# A minibinder for a HicB-like antitoxin

The target is the HicB-like antitoxin domain-containing protein of Synergistes jonesii.

Target sequence: MNKKDMYAFPAVLTIDHEDNDAVLVSFPDLDNCFADGNDFADALEEAREALGNVLYWMEKDGQPIPEPSDIRTIEVHNDSIKTLVAVDMIEFRRAWDTRSVNRTVTLPAWLDEMAKKEQVNFSQALQQALKNKLGIDQSHTPQMV

Starting binder sequence: MSPEAREKLEQVPQSLKREVYKLARDGVFAFQMENGRFPTEAESDEIFEDALVAAGELARRRQ

This is the structural model for those sequences.
């Protein structure tokens, strides 16, 4: 379909010496892409996840993905380093297609109060109702034990 | 997000930068999950401003 299954963007990693050498990550080309970690390895994994998420939604929304800056042109200071972060979008598209989605809904106050009192699992109840409405098979039958 | 919002990020005290990063990232993610689309620049600025306010309130209460 598309030839953009792999992306690499420069990232700036800044060590926070005041927070046990936590690492903050930003992407010069992507204003909404931030990550942090307890060390470089943790921060790089978080950065890959953040990058994948941002790119996934840009693709889905039809927004043009900016060309990655040349990492050699990015200025960093003594407490910062620069590196390339790469993502395999085939992996992220599959994960997002199966990931649970948050959906904000409004309920009458009386129904909300009753459901809370009965300890109803709102997410599970909504999913079942939608599956029934859409004619989708349910793969489980809960049993009272 | 706008250049003005990015400049505000640079002015955040070092001890709060990580919290602001977390709040902004979580806000963008929550927006995406709730709306099924990427936020506009204005929406991104609002998410970031909310993160700044929340982080700043925490700092004032800790003093």
């Amino acid at each position: 379909m598309n030839k953009k299954d792999m992306y690499a963007f420069p990232a700036v990693l800044t060590i926070d010496h005041e927070d046990n050498d936590a690492v903050l990550v930003s992407f010069p080309d992507l204003d909404n892409c931030f990550a942090d970690g307890n060390d470089f390895a943790d921060a790089l994994e978080e950065a890959r996840e953040a990058l994948g998420n941002v790119l996934y939604w840009m693709e889905k929304d039809g927004q043009p993905i900016p060309e990655p800056s040349d990492i050699r042109t990015i200025e960093v200071h003594n407490d910062s380093i620069k590196t390339l972060v790469a993502v395999d979008m085939i992996e992220f598209r599959r994960a997002w297609d199966t990931r649970s989605v948050n959906r904000t809904v409004t309920l009458p106050a009386w129904l909300d109060e009753m459901a809370k009192k009965e300890q109803v699992n709102f997410s599970q109840a909504l999913q079942q109702a939608l599956k029934n409405k859409l004619g989708i098979d349910q793969s489980h039958t809960p049993q009272m034990v | 997000m706008s250049p003005e919002a990015r400049e505000k990020l640079e002015q955040v005290p070092q001890s709060l930068k990580r919290e602001v990063y977390k709040l902004a990232r979580d806000g963008v993610f929550a927006f995406q999950m709730e709306n099924g689309r990427f936020p506009t620049e204005a929406e991104s600025d609002e998410i970031f401003e909310d993160a700044l306010v929340a982080a700043g309130e925490l700092a004032r209460r800790r003093q």

Every structure and every statement about binding here comes from computation rather than experiment.

## Binder helix 2 and the loop after it

Relative to the starting design, is the binder carrying F29A and R37M predicted to be tighter or looser?

Result: Looser, by prediction. F29 lies in binder helix 2 and R37 in the following loop. Neither design settles into a reliable placement on the target, so contacts cannot explain the decline. The starting design remains the reference, the best design so far.

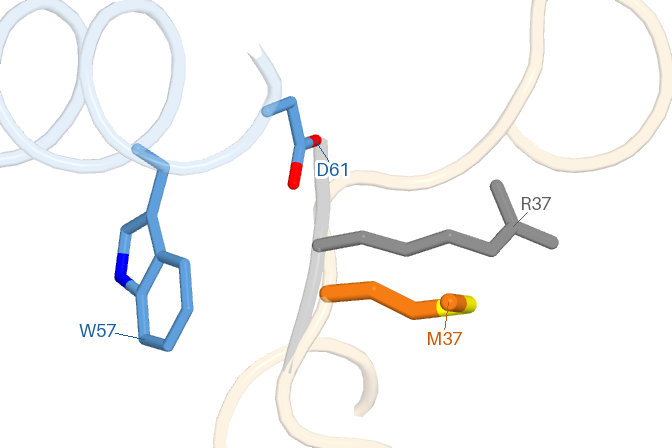
Binder R37M near target W57 and D61, with the old side chain gray, the new one orange and target residues blue. Only one of the repeated predictions is pictured each time, with dashes for its possible hydrogen bonds; the discussion ignores those that don't recur across predictions.

Is Q32M, in binder helix 2, expected to increase affinity for the target?

Result: Yes, an increase is expected. With glutamine the binder has no dependable placement, whereas with methionine it docks with M32 against target W57. A flexible, nonpolar side chain probably suits the tryptophan ring better than a polar amide does. Q32M joins the reference.

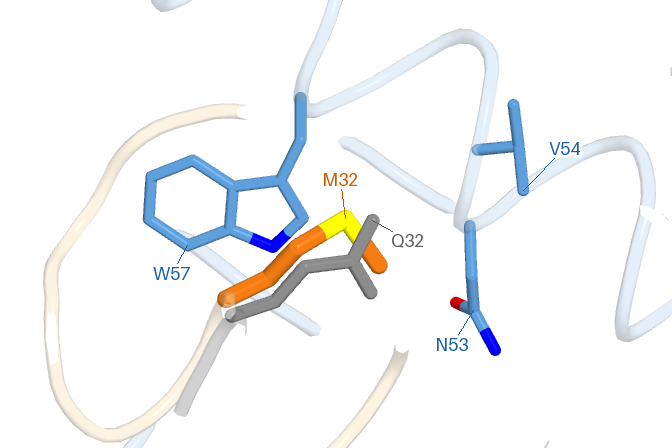
Binder Q32M with target N53, V54 and W57.

Does M32R enhance the binder's predicted binding?

Result: No, it greatly reduces predicted binding. The methionine resting on target W57 is gone, and the docking becomes uncertain. Arginine is also long and flexible, but its charged tip may be costly to bury here. M32 stays.

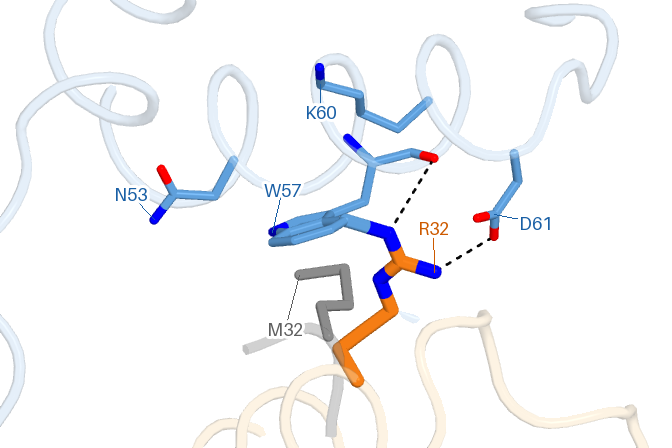
Binder M32R with target N53, W57, K60 and D61.

Would you expect A5E, Q14H, K22R and F38L together to help the binder engage the target?

Result: No, they should hinder engagement. Position 5, in helix 1, makes no lasting contact as either residue. In helix 2, H14 keeps the glutamine's contact with target E18 but loses D16, while R22 turns a simple contact with target D36 into a salt bridge. In the loop, L38 keeps target V54 and M58, gives up N32 and Q63, adds W57, and hydrogen-bonds to D61 through its backbone.

Elsewhere, binder M32 reaches target N53, but binder R6 and R18 lose their salt bridges to target D31 and D19, and binder L9 leaves target F34. These losses may outweigh the gains, though no single substitution can be blamed. None is kept.

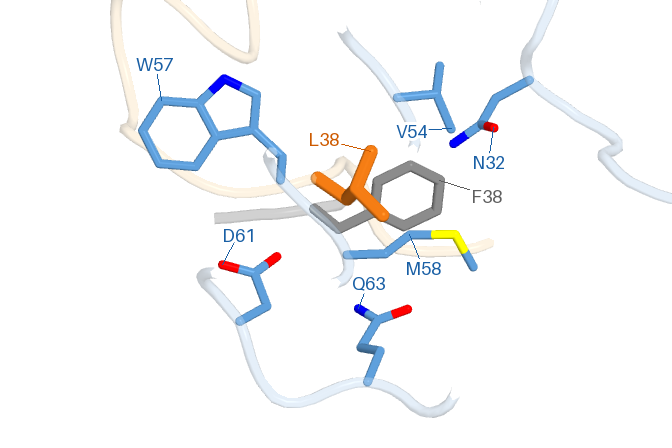
Binder F38L with target N32, V54, W57, M58, D61 and Q63.

Is the M32Y design predicted to be a tighter or a looser binder than the reference?

Result: Much looser, as modelled. Where methionine lay against target W57, tyrosine leaves the binder without a reliable position. Aromatic rings can pair well, but this rigid ring and its hydroxyl may not fit the available space. The reference keeps M32.

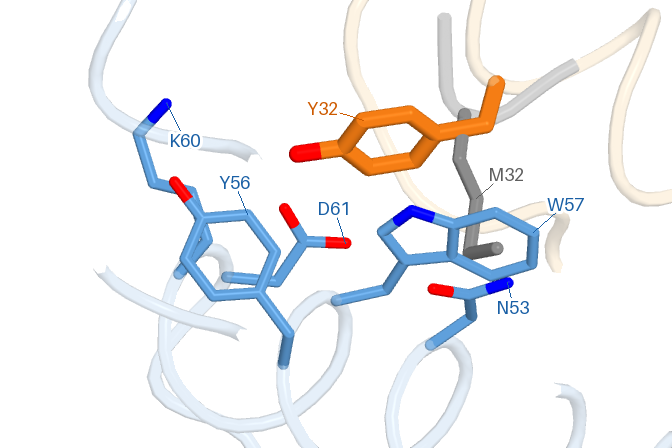
Binder M32Y with target N53, Y56, W57, K60 and D61.

## Binder position 38 and the length of helix 2

Is F38N, in the binder's loop, expected to increase affinity?

Result: Yes, affinity is expected to rise. Phenylalanine touches target N32, V54, M58, D61 and Q63. Asparagine instead hydrogen-bonds to the backbone of target V54, lies against W57, and bonds to D61 through its own backbone. Binder M32 also gains target N53, V54 and W96, although binder A24 and V28 lose target F34 and N32, respectively.

The small amide seems to anchor the loop while letting M32 settle further in, which suggests that precise fit matters more here than bulk. F38N is carried forward.

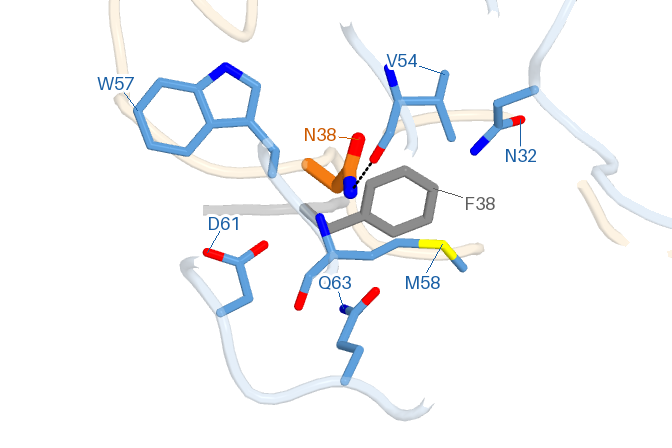
Binder F38N with target N32, V54, W57, M58, D61 and Q63.

Does N38Q enhance binding in the model?

Result: No, modelled binding falls sharply. Glutamine keeps the contact with target W57 and the backbone bond to D61, but loses the hydrogen bond to V54. Binder M32 loses target V54 too. New contacts from binder Q14, A24 and R25 to target E18, F34 and E46, respectively, do not compensate. The extra methylene probably moves the amide out of bonding position, and N38 stays.

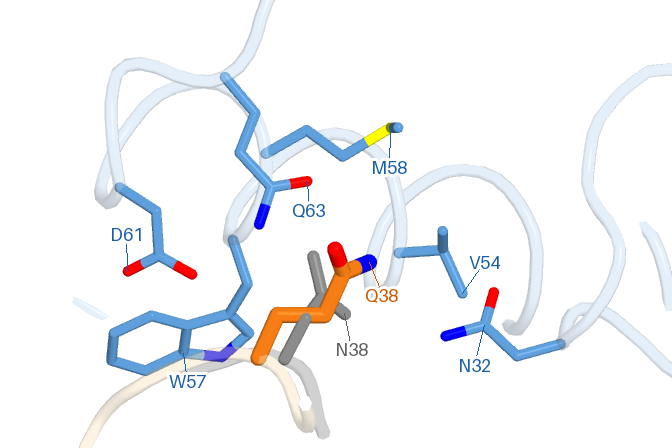
Binder N38Q with target N32, V54, W57, M58, D61 and Q63.

Would you expect F29A alone to help the current reference engage the target?

Result: No, it should hinder engagement severely. Binder F29 rests against target N53 and W96, and with alanine the complex no longer has a trustworthy arrangement. A methyl group presumably cannot replace the ring's broad contact with the tryptophan. F29 is retained.

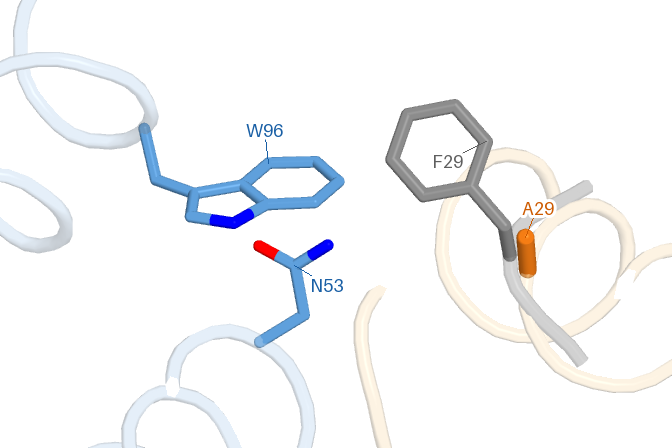
Binder F29A with target N53 and W96.

Relative to the reference, is K17S in binder helix 2 predicted to bind more tightly or more loosely?

Result: More loosely, in the prediction. Lysine only grazes target L24, and serine only grazes L24 and D16. Binder Q14 gains target E18 and binder R18 gains target G37, so the contacts do not readily explain the decline. Serine's weaker preference for helices may contribute. The substitution is dropped.

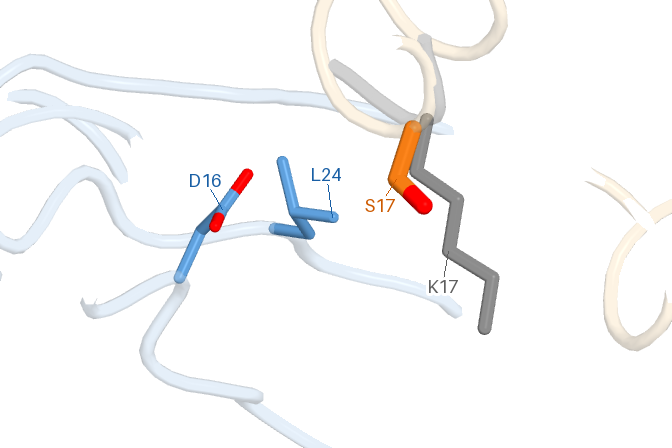
Binder K17S with target D16 and L24.

## Around target F34 and W57

Are A24M and G36A together expected to increase the binder's affinity?

Result: Yes, an increase is expected. In helix 2, A24 hardly reaches target F34, whereas methionine lies against its ring. In the loop, G36 skims target W57, D61 and R99, whereas alanine makes a definite contact with W57. The backbone of binder M1 also gains a hydrogen bond to target D31, though binder E41 comes close to that same negative charge.

Both substitutions add nonpolar surface beside an aromatic ring, but this design alone cannot divide the credit. Both enter the reference.

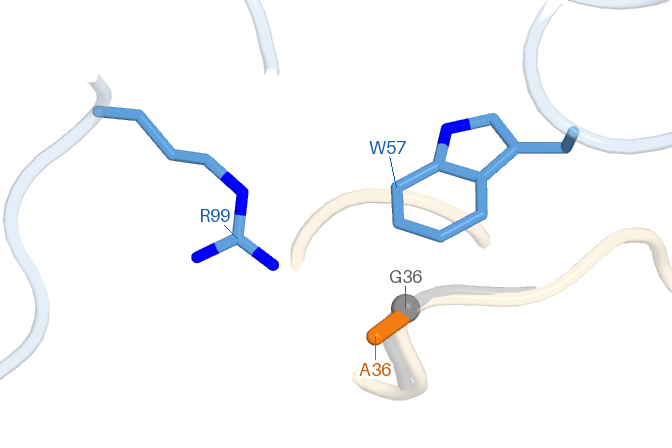
Binder G36A with target W57 and R99.

Does A36G, with binder M24 left in place, enhance predicted binding?

Result: No, predicted binding is about the same. Glycine trades alanine's contact with target W57 for faint brushes with W57 and D61. The methyl group therefore seems dispensable, which points to A24M as the main source of the preceding gain. The reference keeps A36.

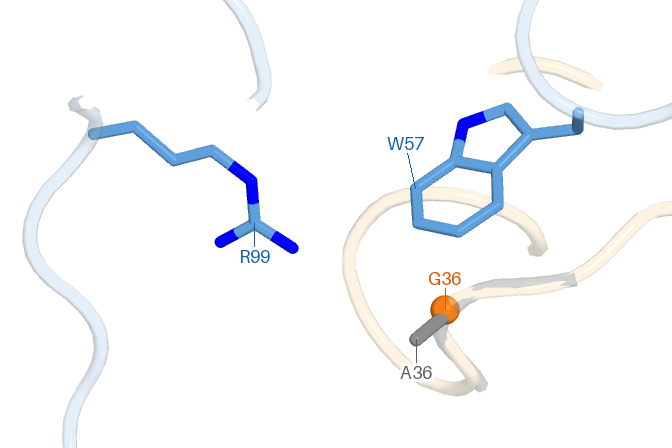
Binder A36G with target W57 and R99.

Would you expect M32L to help this binder engage the target?

Result: No, it should hinder engagement. Leucine preserves methionine's contacts with target N53, W57 and W96 but misses V54. Unlike arginine and tyrosine, it keeps the binder docked, so nonpolar aliphatic chemistry appears to suit the site. Its shorter, branched shape probably fits less well, and M32 stays.

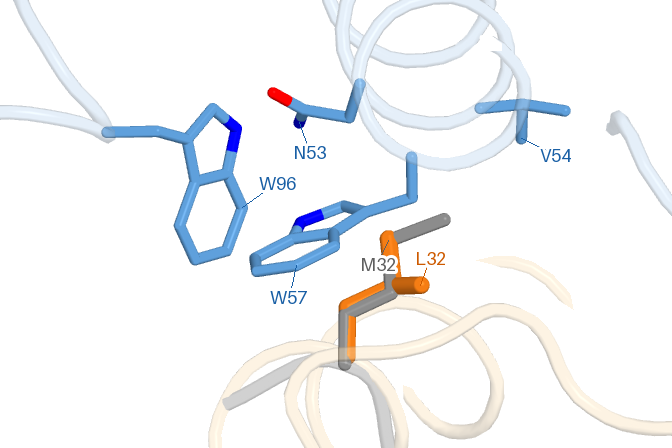
Binder M32L with target N53, V54, W57 and W96.

Is a design with K17I, R25H, D26L and V53A predicted to be tighter or looser than the reference?

Result: Tighter, by prediction. In binder helix 2, I17 sits against target L24, which lysine scarcely reached. H25 keeps the arginine's contact with target F34, gives up its salt bridges to D36 and E46, and nestles against E46 and A50. Binder positions 26, in helix 2, and 53, in helix 3, have no persistent target contact before or after. Binder R6 loses some close packing with target D31.

Snugger packing at 17 and 25 may outweigh the lost charge pairs, but no substitution is tested alone. All four are carried forward.

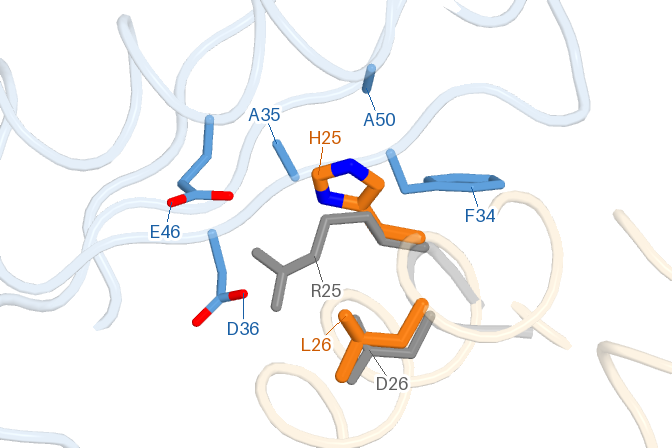
Binder R25H and D26L with target F34, A35, D36, E46 and A50.

Is A36G expected to increase the affinity of this updated binder?

Result: No; essentially no change is expected. Alanine's contact with target W57 again gives way to glancing ones, now with W57, D61 and R99. Either small residue seems acceptable in this loop, and A36 remains.

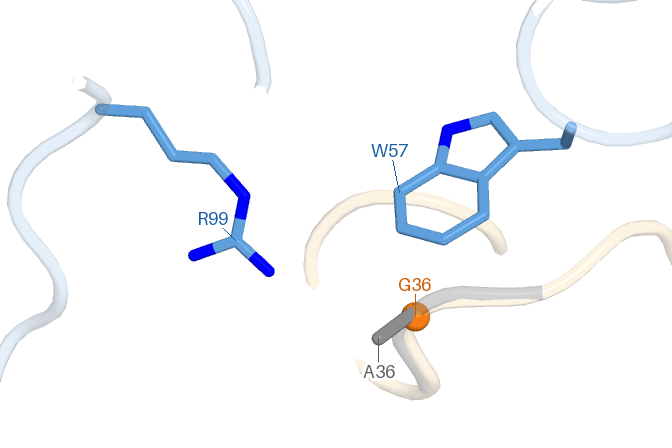
Binder A36G with target W57 and R99.

## Binder helices 1 and 2 and the loop

Do V20M, Y21R, M32Q and N38L together enhance the binder's computed binding?

Result: No, they reduce computed binding greatly, and the docking becomes unreliable. In the reference, binder V20 has no consistent target contact, but its helix 2 neighbor Y21 lies across target L24, V25 and F34. Binder M32 meets target N53, V54, W57 and W96, and binder N38 hydrogen-bonds to the V54 backbone.

The design puts polar groups at two largely nonpolar contacts and removes the loop's bonding amide. Any of these changes could contribute, and none is kept.

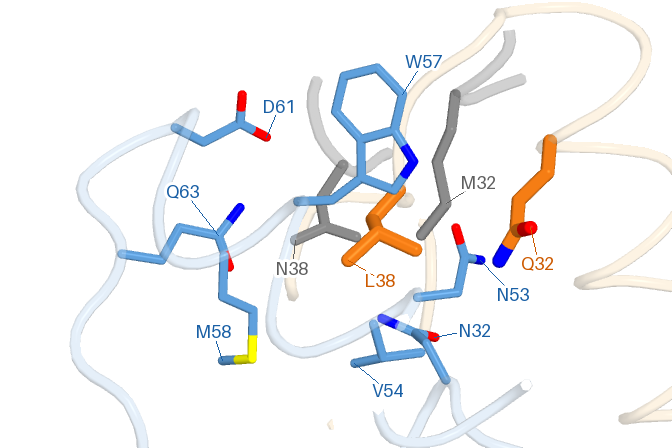
Binder N38L and M32Q with target N32, N53, V54, W57, M58, D61 and Q63.

Would you expect R6E, in binder helix 1, to help engagement?

Result: No, predicted engagement seems unaffected. Arginine forms a salt bridge with target D31, whereas glutamate places a like charge beside it. The contacts would suggest a penalty and do not explain its absence, though water may screen these charges. The reference keeps R6.

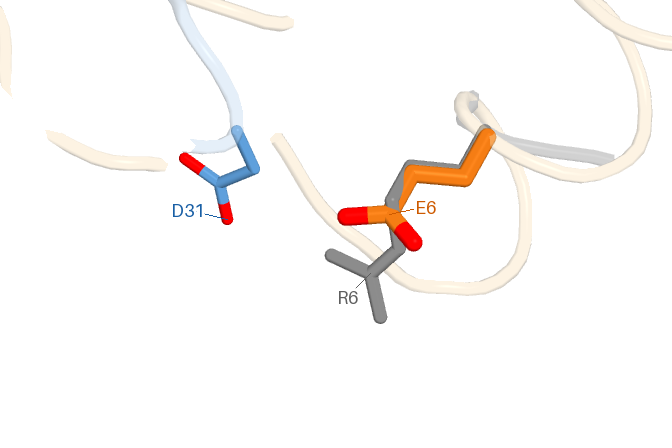
Binder R6E with target D31.

## What this target wants from a binder

The best design carries K17I, A24M, R25H, D26L, Q32M, G36A, F38N and V53A. It is predicted to bind far better than the starting design, with a confidently modelled interface.

Final binder sequence: MSPEAREKLEQVPQSLIREVYKLMHLGVFAFMMENARNPTEAESDEIFEDALAAAGELARRRQ

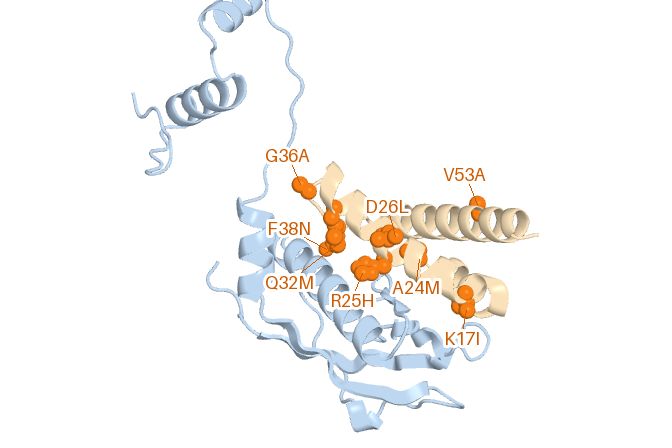
The final complex, with the target pale blue, the binder pale orange and side chains that differ from the start as orange spheres.

The predictions favor a binder whose helix 2 and following loop cover two largely nonpolar patches. At the patch around target V54, W57 and W96, they favor methionine at binder position 32, phenylalanine at 29, and asparagine at 38 to reach the V54 backbone. Binder M33 adds contact with target W96, and position 36 accepts alanine or glycine.

At the patch around target L24 and F34, the favored design presents I17, Y21, M24 and H25, with the clearest evidence for methionine at 24. Binder R18 forms salt bridges with target D19 and D36, and binder K22 with D36, though neither is tested alone. The charge at binder position 6 seems to matter little.

The predictions argue most strongly against arginine or tyrosine at binder position 32, alanine at 29 and glutamine at 38, and less strongly against leucine at 32 and serine at 17.